# Shaping a Minibinder Against a Caldilineaceae Endonuclease

## The starting design

The starting design was a helical minibinder of 94 residues, modelled against an endonuclease from a Caldilineaceae bacterium. All structures and binding outcomes here came from computation, not experiment.

Target sequence: MTYQMQVQLSKGEEAERQLDHHFADRFLIAPATRLEQRQGIDRIFTKRDTSRNYTIEYKTDWTAGRTGNAFIETVSVDSMNVLGWVYTSLAQWLIYFVPARQQLFIVRVETVRARVEEWIERFGPEKAIPNDGYFTWGVPVPLAEFEKCCQKIEQIA

Starting binder sequence: DEEEEERAYRERFRSQPEIFMRFIERRKKQAEKKKDPEKRKRLLRIVKKLEKFAKEILKAIDGMPDDEDFEDDMFSKINRLIIRLRRFRRRLRR

Predicted structure:
């Protein structure tokens, strides 16, 4: 096993740690249980001043700065008919992180879900991202358009 | 803690059935716009079957027992509904 592989795997973990750090002054942040992770939930946020709980999905898009698009995943594993997070996630909130911009898009998952078919019609066809033995499919939605349905945009640091 | 987590899971599972009904309503409107009466009739029959299936899922979720096997079954049915809706969208575009 090479250290280069360990560094690549930790890149996603570092992004999630950055997100945790960003929200820590406002929320107590707990990792989701295994059952919750199967449902697309990465974190449970508990708001410090109200004690309200929120279920959160984190997504990090390393290419959106270059492409100008959010990738709204509709098929996760096409060879096995595994649907993408836009259909299957049970999280209340999506935090979509674009590291190249140090920018967070904060949006209700249900809002993205309600828009996905319109976006396929406007910005499709869906694009395939190759993986080992399967493709992941999504609709590339311009960040300016994606922003219109977001509750909040934040900068990290 | 574990009981609250299970209850929250069940509530999330029930949370957005109306979005799937909106997908079906969109298919219905698109099917109604087809000019060929025979094609329009066939597509509307499919819409009606999808509506029935979605309503059965929603009714089952309303009566959902606290049972992990039942929840997995409902998740599978919801995934199948979405797959059928995506396939039907392609038929509407033809």
């Amino acid at each position: 096993m090479t250290y280069q592989m360990q560094v690549q795997l930790s890149k996603g973990e570092e992004a999630e740690r950055q997100l945790d750090h960003h929200f820590a002054d406002r929320f107590l942040i707990a990792p989701a249980t295994r059952l919750e992770q199967r449902q697309g939930i990465d974190r449970i946020f508990t708001k410090r001043d109200t004690s309200r709980n929120y279920t959160i999905e984190y997504k990090t898009d390393w290419t959106a700065g270059r492409t100008g698009n959010a990738f709204i995943e509709t098929v996760s594993v096409d060879s096995m008919n595994v649907l993408g997070w836009v259909y299957t996630s049970l999280a209340q909130w999506l935090i979509y992180f674009v590291p190249a911009r140090q920018q967070l898009f904060i949006v209700r998952v249900e809002t993205v879900r309600a828009r996905v078919e319109e976006w396929i019609e406007r910005f499709g066809p869906e694009k395939a991202i190759p993986n080992d033995g399967y493709f992941t499919w999504g609709v590339p939605v311009p960040l300016a358009e994606f922003e219109k349905c977001c509750q909040k945009i934040e900068q990290i640091a | 803690d574990e009981e609250e987590e299970e209850r929250a899971y069940r509530e999330r599972f029930r949370s957005q059935p109306e979005i799937f009904m909106r997908f079906i309503e969109r298919r219905k409107k698109q099917a109604e716009k087809k000019k060929d009466p025979e094609k329009r009739k066939r597509l509307l029959r499919i819409v009606k079957k999808l509506e029935k299936f979605a309503k059965e899922i929603l009714k089952a979720i309303d009566g959902m027992p606290d049972d992990e096997d039942f929840e997995d079954d409902m998740f599978s049915k919801i995934n199948r509904l979405i797959i059928r809706l995506r396939r039907f969208r392609r038929r509407l575009r033809r």

The binder sat on its first and third helices. Along helix 1, Y9 and R12 lay against target L90, I19 and F20 against target R113, and F23 against target E117, while R26 and R27 formed salt bridges with target E121 and E117. Along helix 3, D72 paired with target R38, and N79, I82 and I83 gathered around target L83. Binder R86 and R89 both reached target E126.

## Step 1: E to A at position 4, F to H at 23, R to S at 89

This variant was predicted to bind worse than the starting design, which remained the running best. Binder F23 had rested on target E117, R89 had formed salt bridges with target E117 and E126, and E4 had no steady partner. The variant could not be placed reliably, but serine lacks the charge and reach for those bridges.

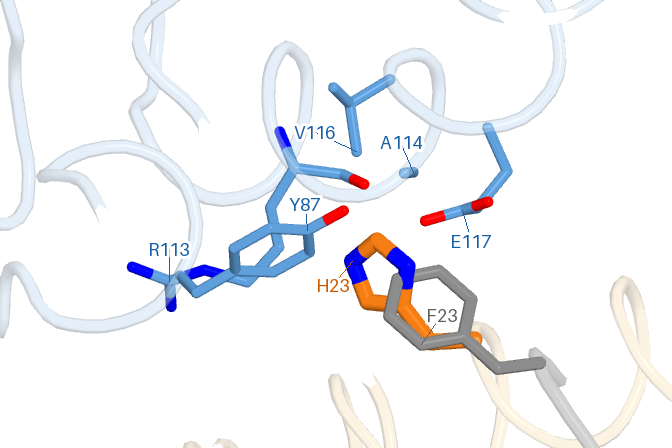
F to H at position 23 near target R113 and E117, with the old side chain gray, the new one orange and target residues blue. Only one of the repeated predictions is pictured each time, with dashes for its possible hydrogen bonds; the description keeps to bonds found in a majority of the models.

## Step 2: R to A at position 12, F to N at 23, I to V at 82

These changes pushed predicted binding downward and were dropped. Binder R12 had touched target L90, F23 target E117, and I82 target L83 and Y87. Shrinking all three may have removed too much packing surface, though no dependable complex emerged to show it.

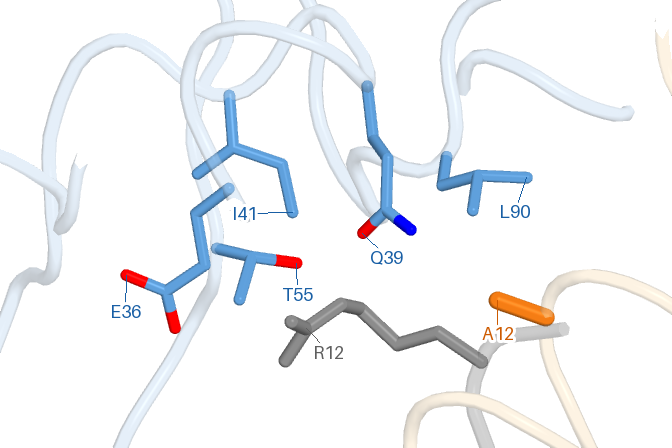
R to A at position 12, with target Q39, I41 and L90.

## Step 3: Y to L at position 9, E to N at 68, R to V at 86

With these changes applied, expected binding was reduced, and the binder's placement became uncertain. Binder Y9 had hydrogen-bonded to target Q39, and E68 had grazed target R38. Binder R86 had held target Y87 by packing and a hydrogen bond, and target E126 by a salt bridge. Leucine and valine side chains can supply none of those polar links.

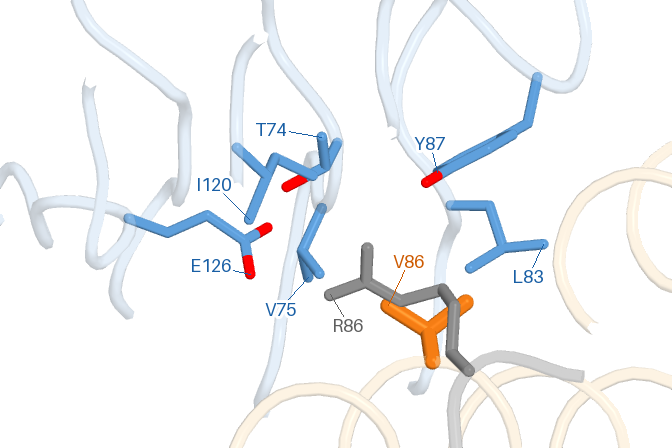
R to V at position 86, with target Y87 and E126.

## Step 4: E to D at position 4, I to T at 19, I to V at 82

This variant was predicted to bind better and became the running best. Binder T19 kept isoleucine's contact with target R113 but not E110, V82 still covered target L83 and Y87, and D4 had no steady partner. Elsewhere, binder Q16 gained a hydrogen bond to the backbone of target T88, while Y9 lost its packing against target Q39 and R89 its bridge to target E117. These mixed shifts did not clearly explain the gain.

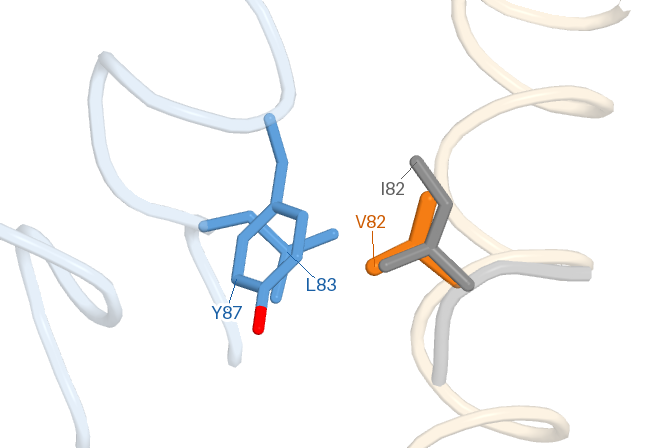
I to V at position 82, with target L83 and Y87.

## Step 5: D to W at position 72, R to V at 86

The pair sent predicted binding sharply downward, leaving no trustworthy pose. Binder D72 and R86 had formed salt bridges with target R38 and E126, far apart along helix 3. Uncharged replacements plausibly loosened both attachments at once.

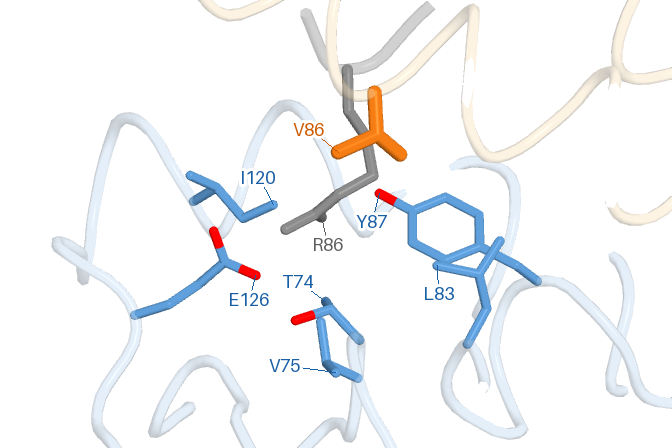
R to V at position 86, with target L83, Y87 and E126.

## Step 6: E to D at position 3, R to L at 27, L to I at 85

With these changes, modelled binding was reduced, and no reliable arrangement was found. Of the three original binder residues, only R27 had a steady partner, target E117. Leucine's inability to form that salt bridge was the likeliest cost.

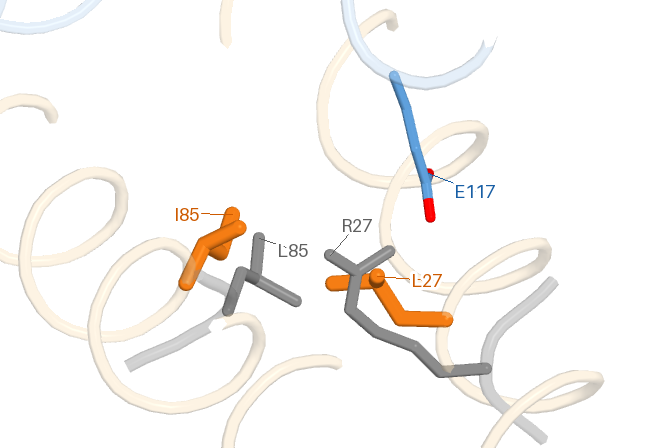
R to L at position 27 and L to I at 85, with target E117.

## Step 7: Q to N at position 16, N to W at 79

The prediction for this variant was far weaker binding. Binder Q16 had hydrogen-bonded to the backbone of target Y87 and T88, and N79 had sat against target L83. Asparagine may have been too short for the first job and tryptophan too bulky for the second, but the modelled complex was too uncertain to tell.

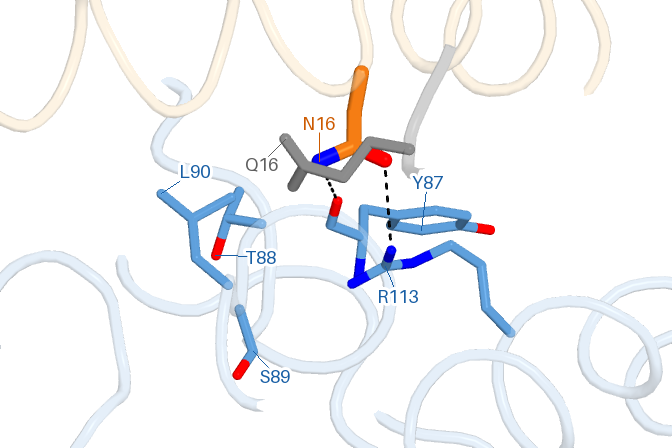
Q to N at position 16, with target Y87, T88 and L90.

## Step 8: Q to R at position 30, E to V at 71

These changes drove predicted binding strongly upward, and both were carried forward. Binder E71 had only brushed target L35 and Q39, whereas V71 packed against that leucine, a natural partner for a nonpolar side chain. Binder R30, like the glutamine before it, hardly reached target E121, though its opposite charge may have helped. Binder R12 also gained contacts with target Q39 and I41, and F75 with target R38, while R89 left target I120.

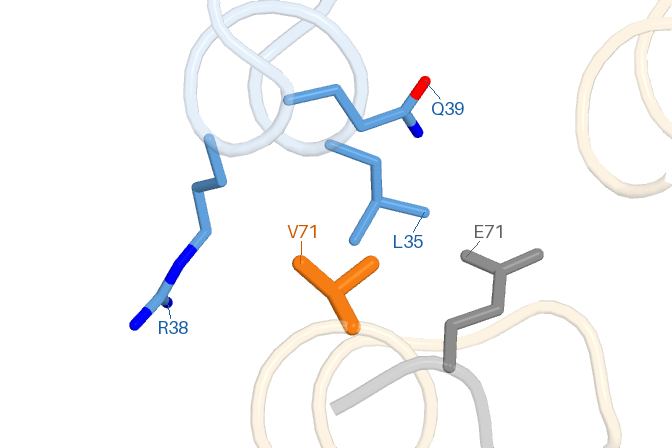
E to V at position 71, with target L35, R38 and Q39.

## Step 9: Y to N at position 9, D to P at 72

With this pair applied, expected binding was reduced. Binder N9 traded tyrosine's packing against target Q39 for a hydrogen bond, P72 lost aspartate's salt bridge to target R38, and I83 slipped off target N81. Proline lacks a backbone amide hydrogen and may also have disturbed helix 3.

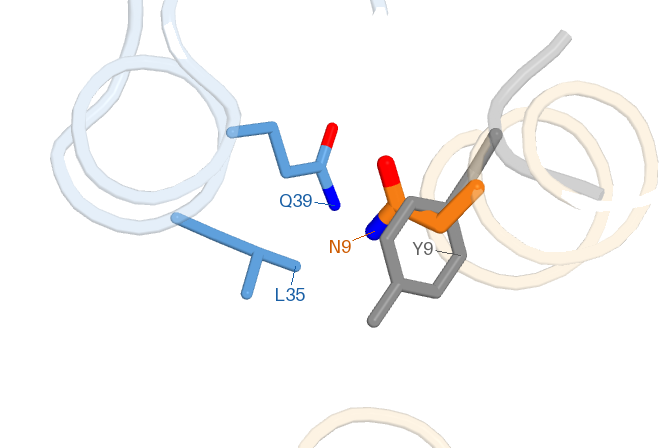
Y to N at position 9, with target L35 and Q39.

## Step 10: R to F at position 7, P to V at 17, E to M at 18

This variant was computed to bind better and became the running best. None of these positions touched the target steadily before or after, so the benefit was presumably indirect, perhaps from removing a proline from helix 1. Binder S15 gained a hydrogen bond to target E110 and V71 reached target Q39, while the contacts that R12 and F75 had gained in step 8 disappeared.

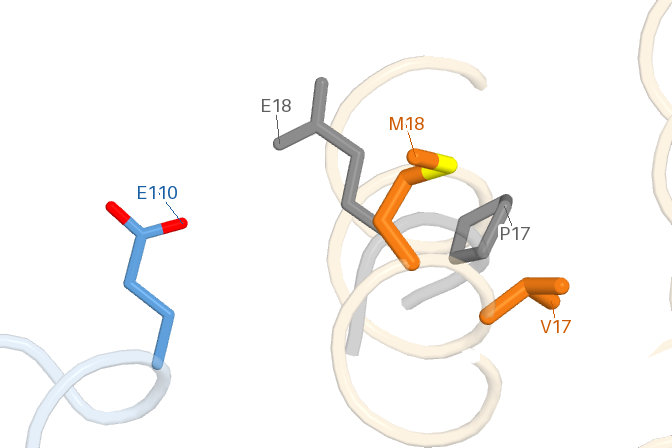
P to V at position 17 and E to M at 18, with target E110.

## Step 11: E to H at position 5, F to A at 23, R to N at 27

Together these pushed predicted binding downward. Binder position 5 switched its hydrogen bond from target N53 to E36. At target E117, binder A23 kept little of the ring's packing, and N27 offered a hydrogen bond in place of a salt bridge. Binder R89 also lost a bridge to target E121, and R12 came near the like-charged target R113. The looser hold on the acidic patch probably outweighed the new contacts.

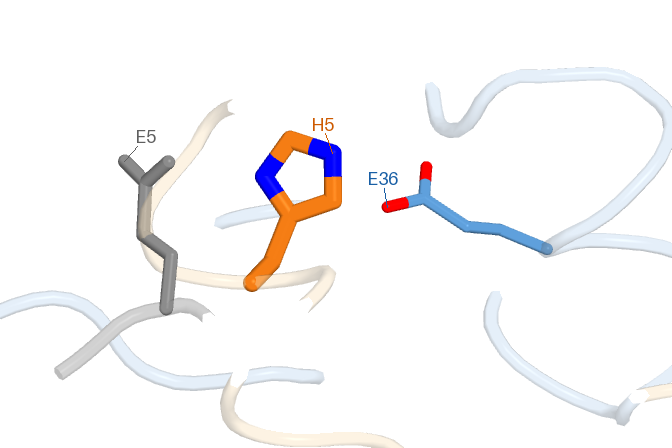
E to H at position 5 near target E36, with the old binder laid onto the new pose.

## Step 12: E to D at position 3, R to A at 12

With these changes, predicted binding was enhanced, and both were kept. Binder A12 still touched target L90, and position 3 had no steady partner either way, so the contacts left the gain unexplained. The same alanine had appeared in step 2, a reminder that a losing combination does not condemn each member.

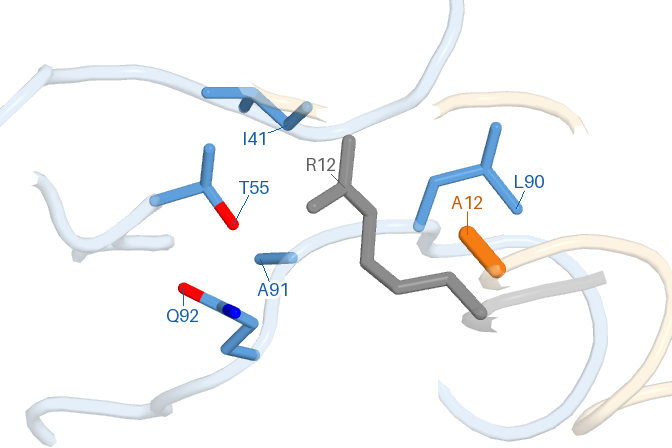
R to A at position 12, with target I41, L90 and A91.

## Step 13: E to Q at position 5, N to S at 79, R to F at 86

This variant was predicted to bind far worse. Binder F86 leaned on target V75, giving up arginine's links to target Y87 and E126, and the shorter S79 no longer held target L83. Binder E68 also lost a salt bridge to target R38. New links from binder Q5 to target E36 and from R89 to target E126 apparently could not compensate.

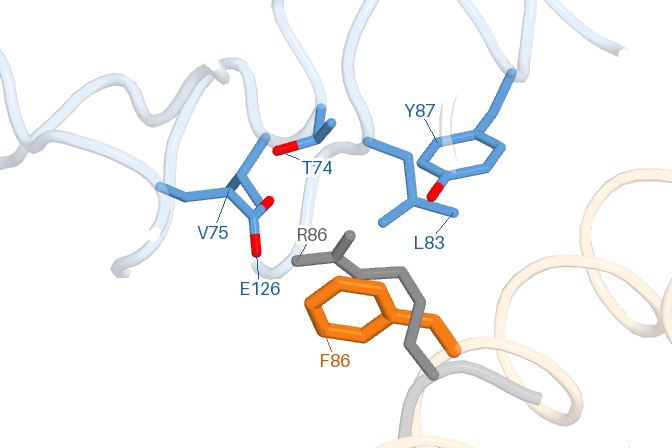
R to F at position 86, with target V75, Y87 and E126.

## Step 14: F to N at position 23, N to E at 79

The pair drove modelled binding steeply downward. Binder N23 lost the ring's contact with target E117 and only skimmed target R113 and A114. Binder E79 still met target L83, but binder I83 no longer did. Both the missing ring and a charge placed against leucine could have contributed.

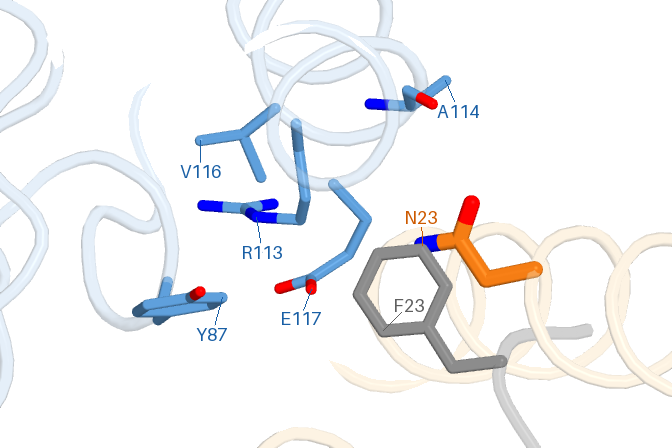
F to N at position 23, with target R113, A114 and E117.

## Step 15: F to Q at position 23, E to Q at 68

With both glutamines in place, expected binding was greatly reduced. Binder Q23 hydrogen-bonded to the backbone of target R113 instead of covering target E117. Neutral Q68 lost the salt bridge to target R38, and nearby binder V71 came away from target L35 and Q39, so both helices gave up contacts.

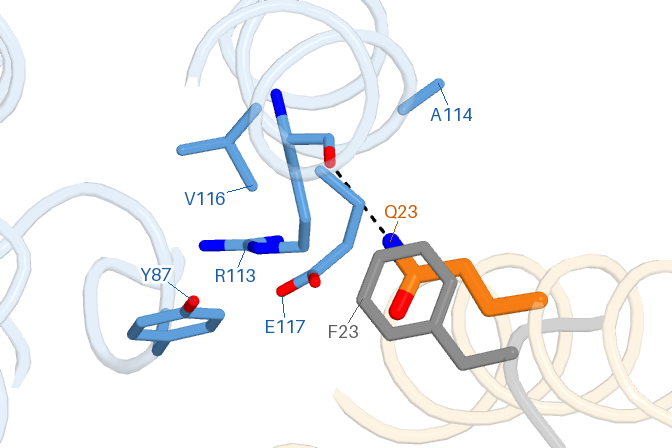
F to Q at position 23, with target R113 and E117.

## Step 16: F to V at position 13, F to R at 23, D to E at 72

This variant was predicted to bind far worse and could not be positioned with confidence. Binder F13 had covered target L90 and F23 target E117, while D72 by then only grazed target L35 and R38. Arginine might seem a good match for glutamate, but losing two aromatic surfaces probably mattered more.

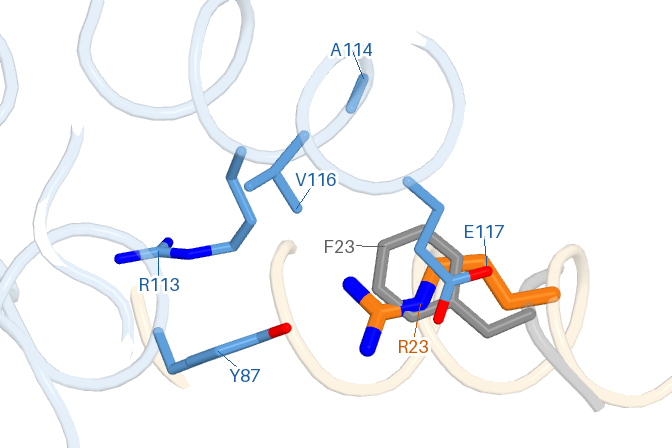
F to R at position 23 near target R113 and E117, with the variant laid onto the earlier design's pose.

## Step 17: Y to F at position 9, S to K at 15, F to K at 75

These changes pushed predicted binding upward and were kept. Binder F9 retained tyrosine's packing against target L35 and L90 and added target E36 and Q39. Binder K15 replaced serine's hydrogen bond to target E110 with packing and a salt bridge. Binder K75 exchanged the ring's contacts with target Q39 and T88 for a hydrogen bond to the backbone of target R38. Any of the three could have helped.

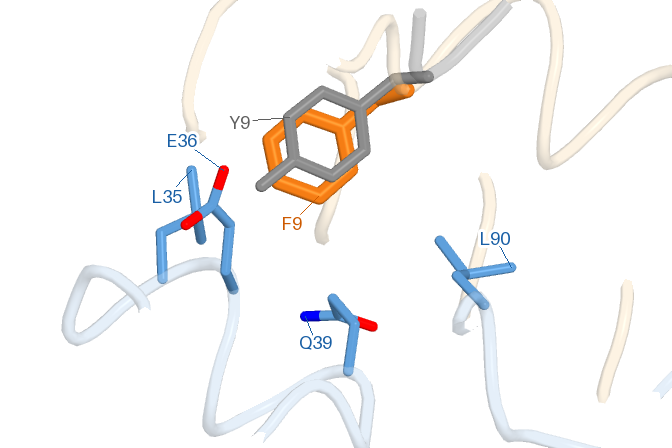
Y to F at position 9, with target L35, E36, Q39 and L90.

## The final design

The overall best carried the changes from steps 4, 8, 10, 12 and 17, and was predicted to bind far better than the start.

Final binder sequence: DEDDEEFAFREAFRKQVMTFMRFIERRKKRAEKKKDPEKRKRLLRIVKKLEKFAKEILKAIDGMPDDEDFVDDMKSKINRLVIRLRRFRRRLRR

In its confidently modelled interface, some residues that had little or no contact on arrival had found partners. Binder D3 paired with target R52, R30 paired with target E121, and F7 lay against target I41, T55 and L90.

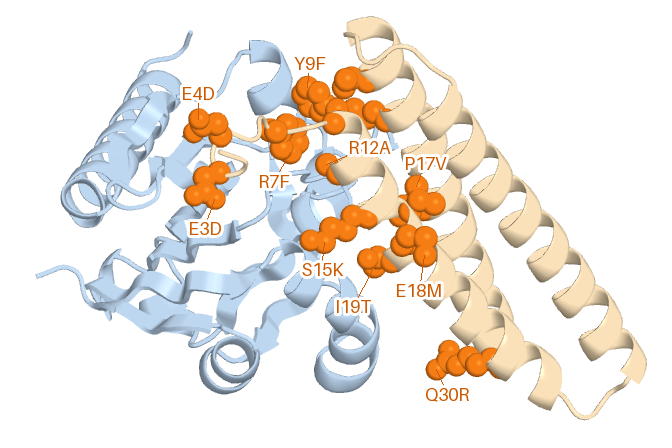
The final complex, with the target pale blue, the binder pale orange and side chains that differ from the start as orange spheres.

## What this target wants from a binder

The predictions favored nonpolar cover for the target's leucines: binder F7, F9, A12 and F13 around target L90, F9 and V71 on target L35, and V82 and I83, alongside N79, on target L83. They also favored complementary charge, with binder K15 facing target E110, arginines at 26, 27, 30, 89 and 93 facing target E117 and E121, and binder E68 facing target R38. Binder F23 supplied a ring against target E117, Q16 reached the backbone of target Y87, and R86 engaged both target Y87 and E126.

The predictions disfavored every variant that replaced binder F23, R27, E68, D72, N79 or R86. Those changes always came with others, so each individual cost remained an inference. The pattern argued against small or polar residues at 23, nonpolar ones at 86, and removing the charges that met the target's acidic patch and its R38.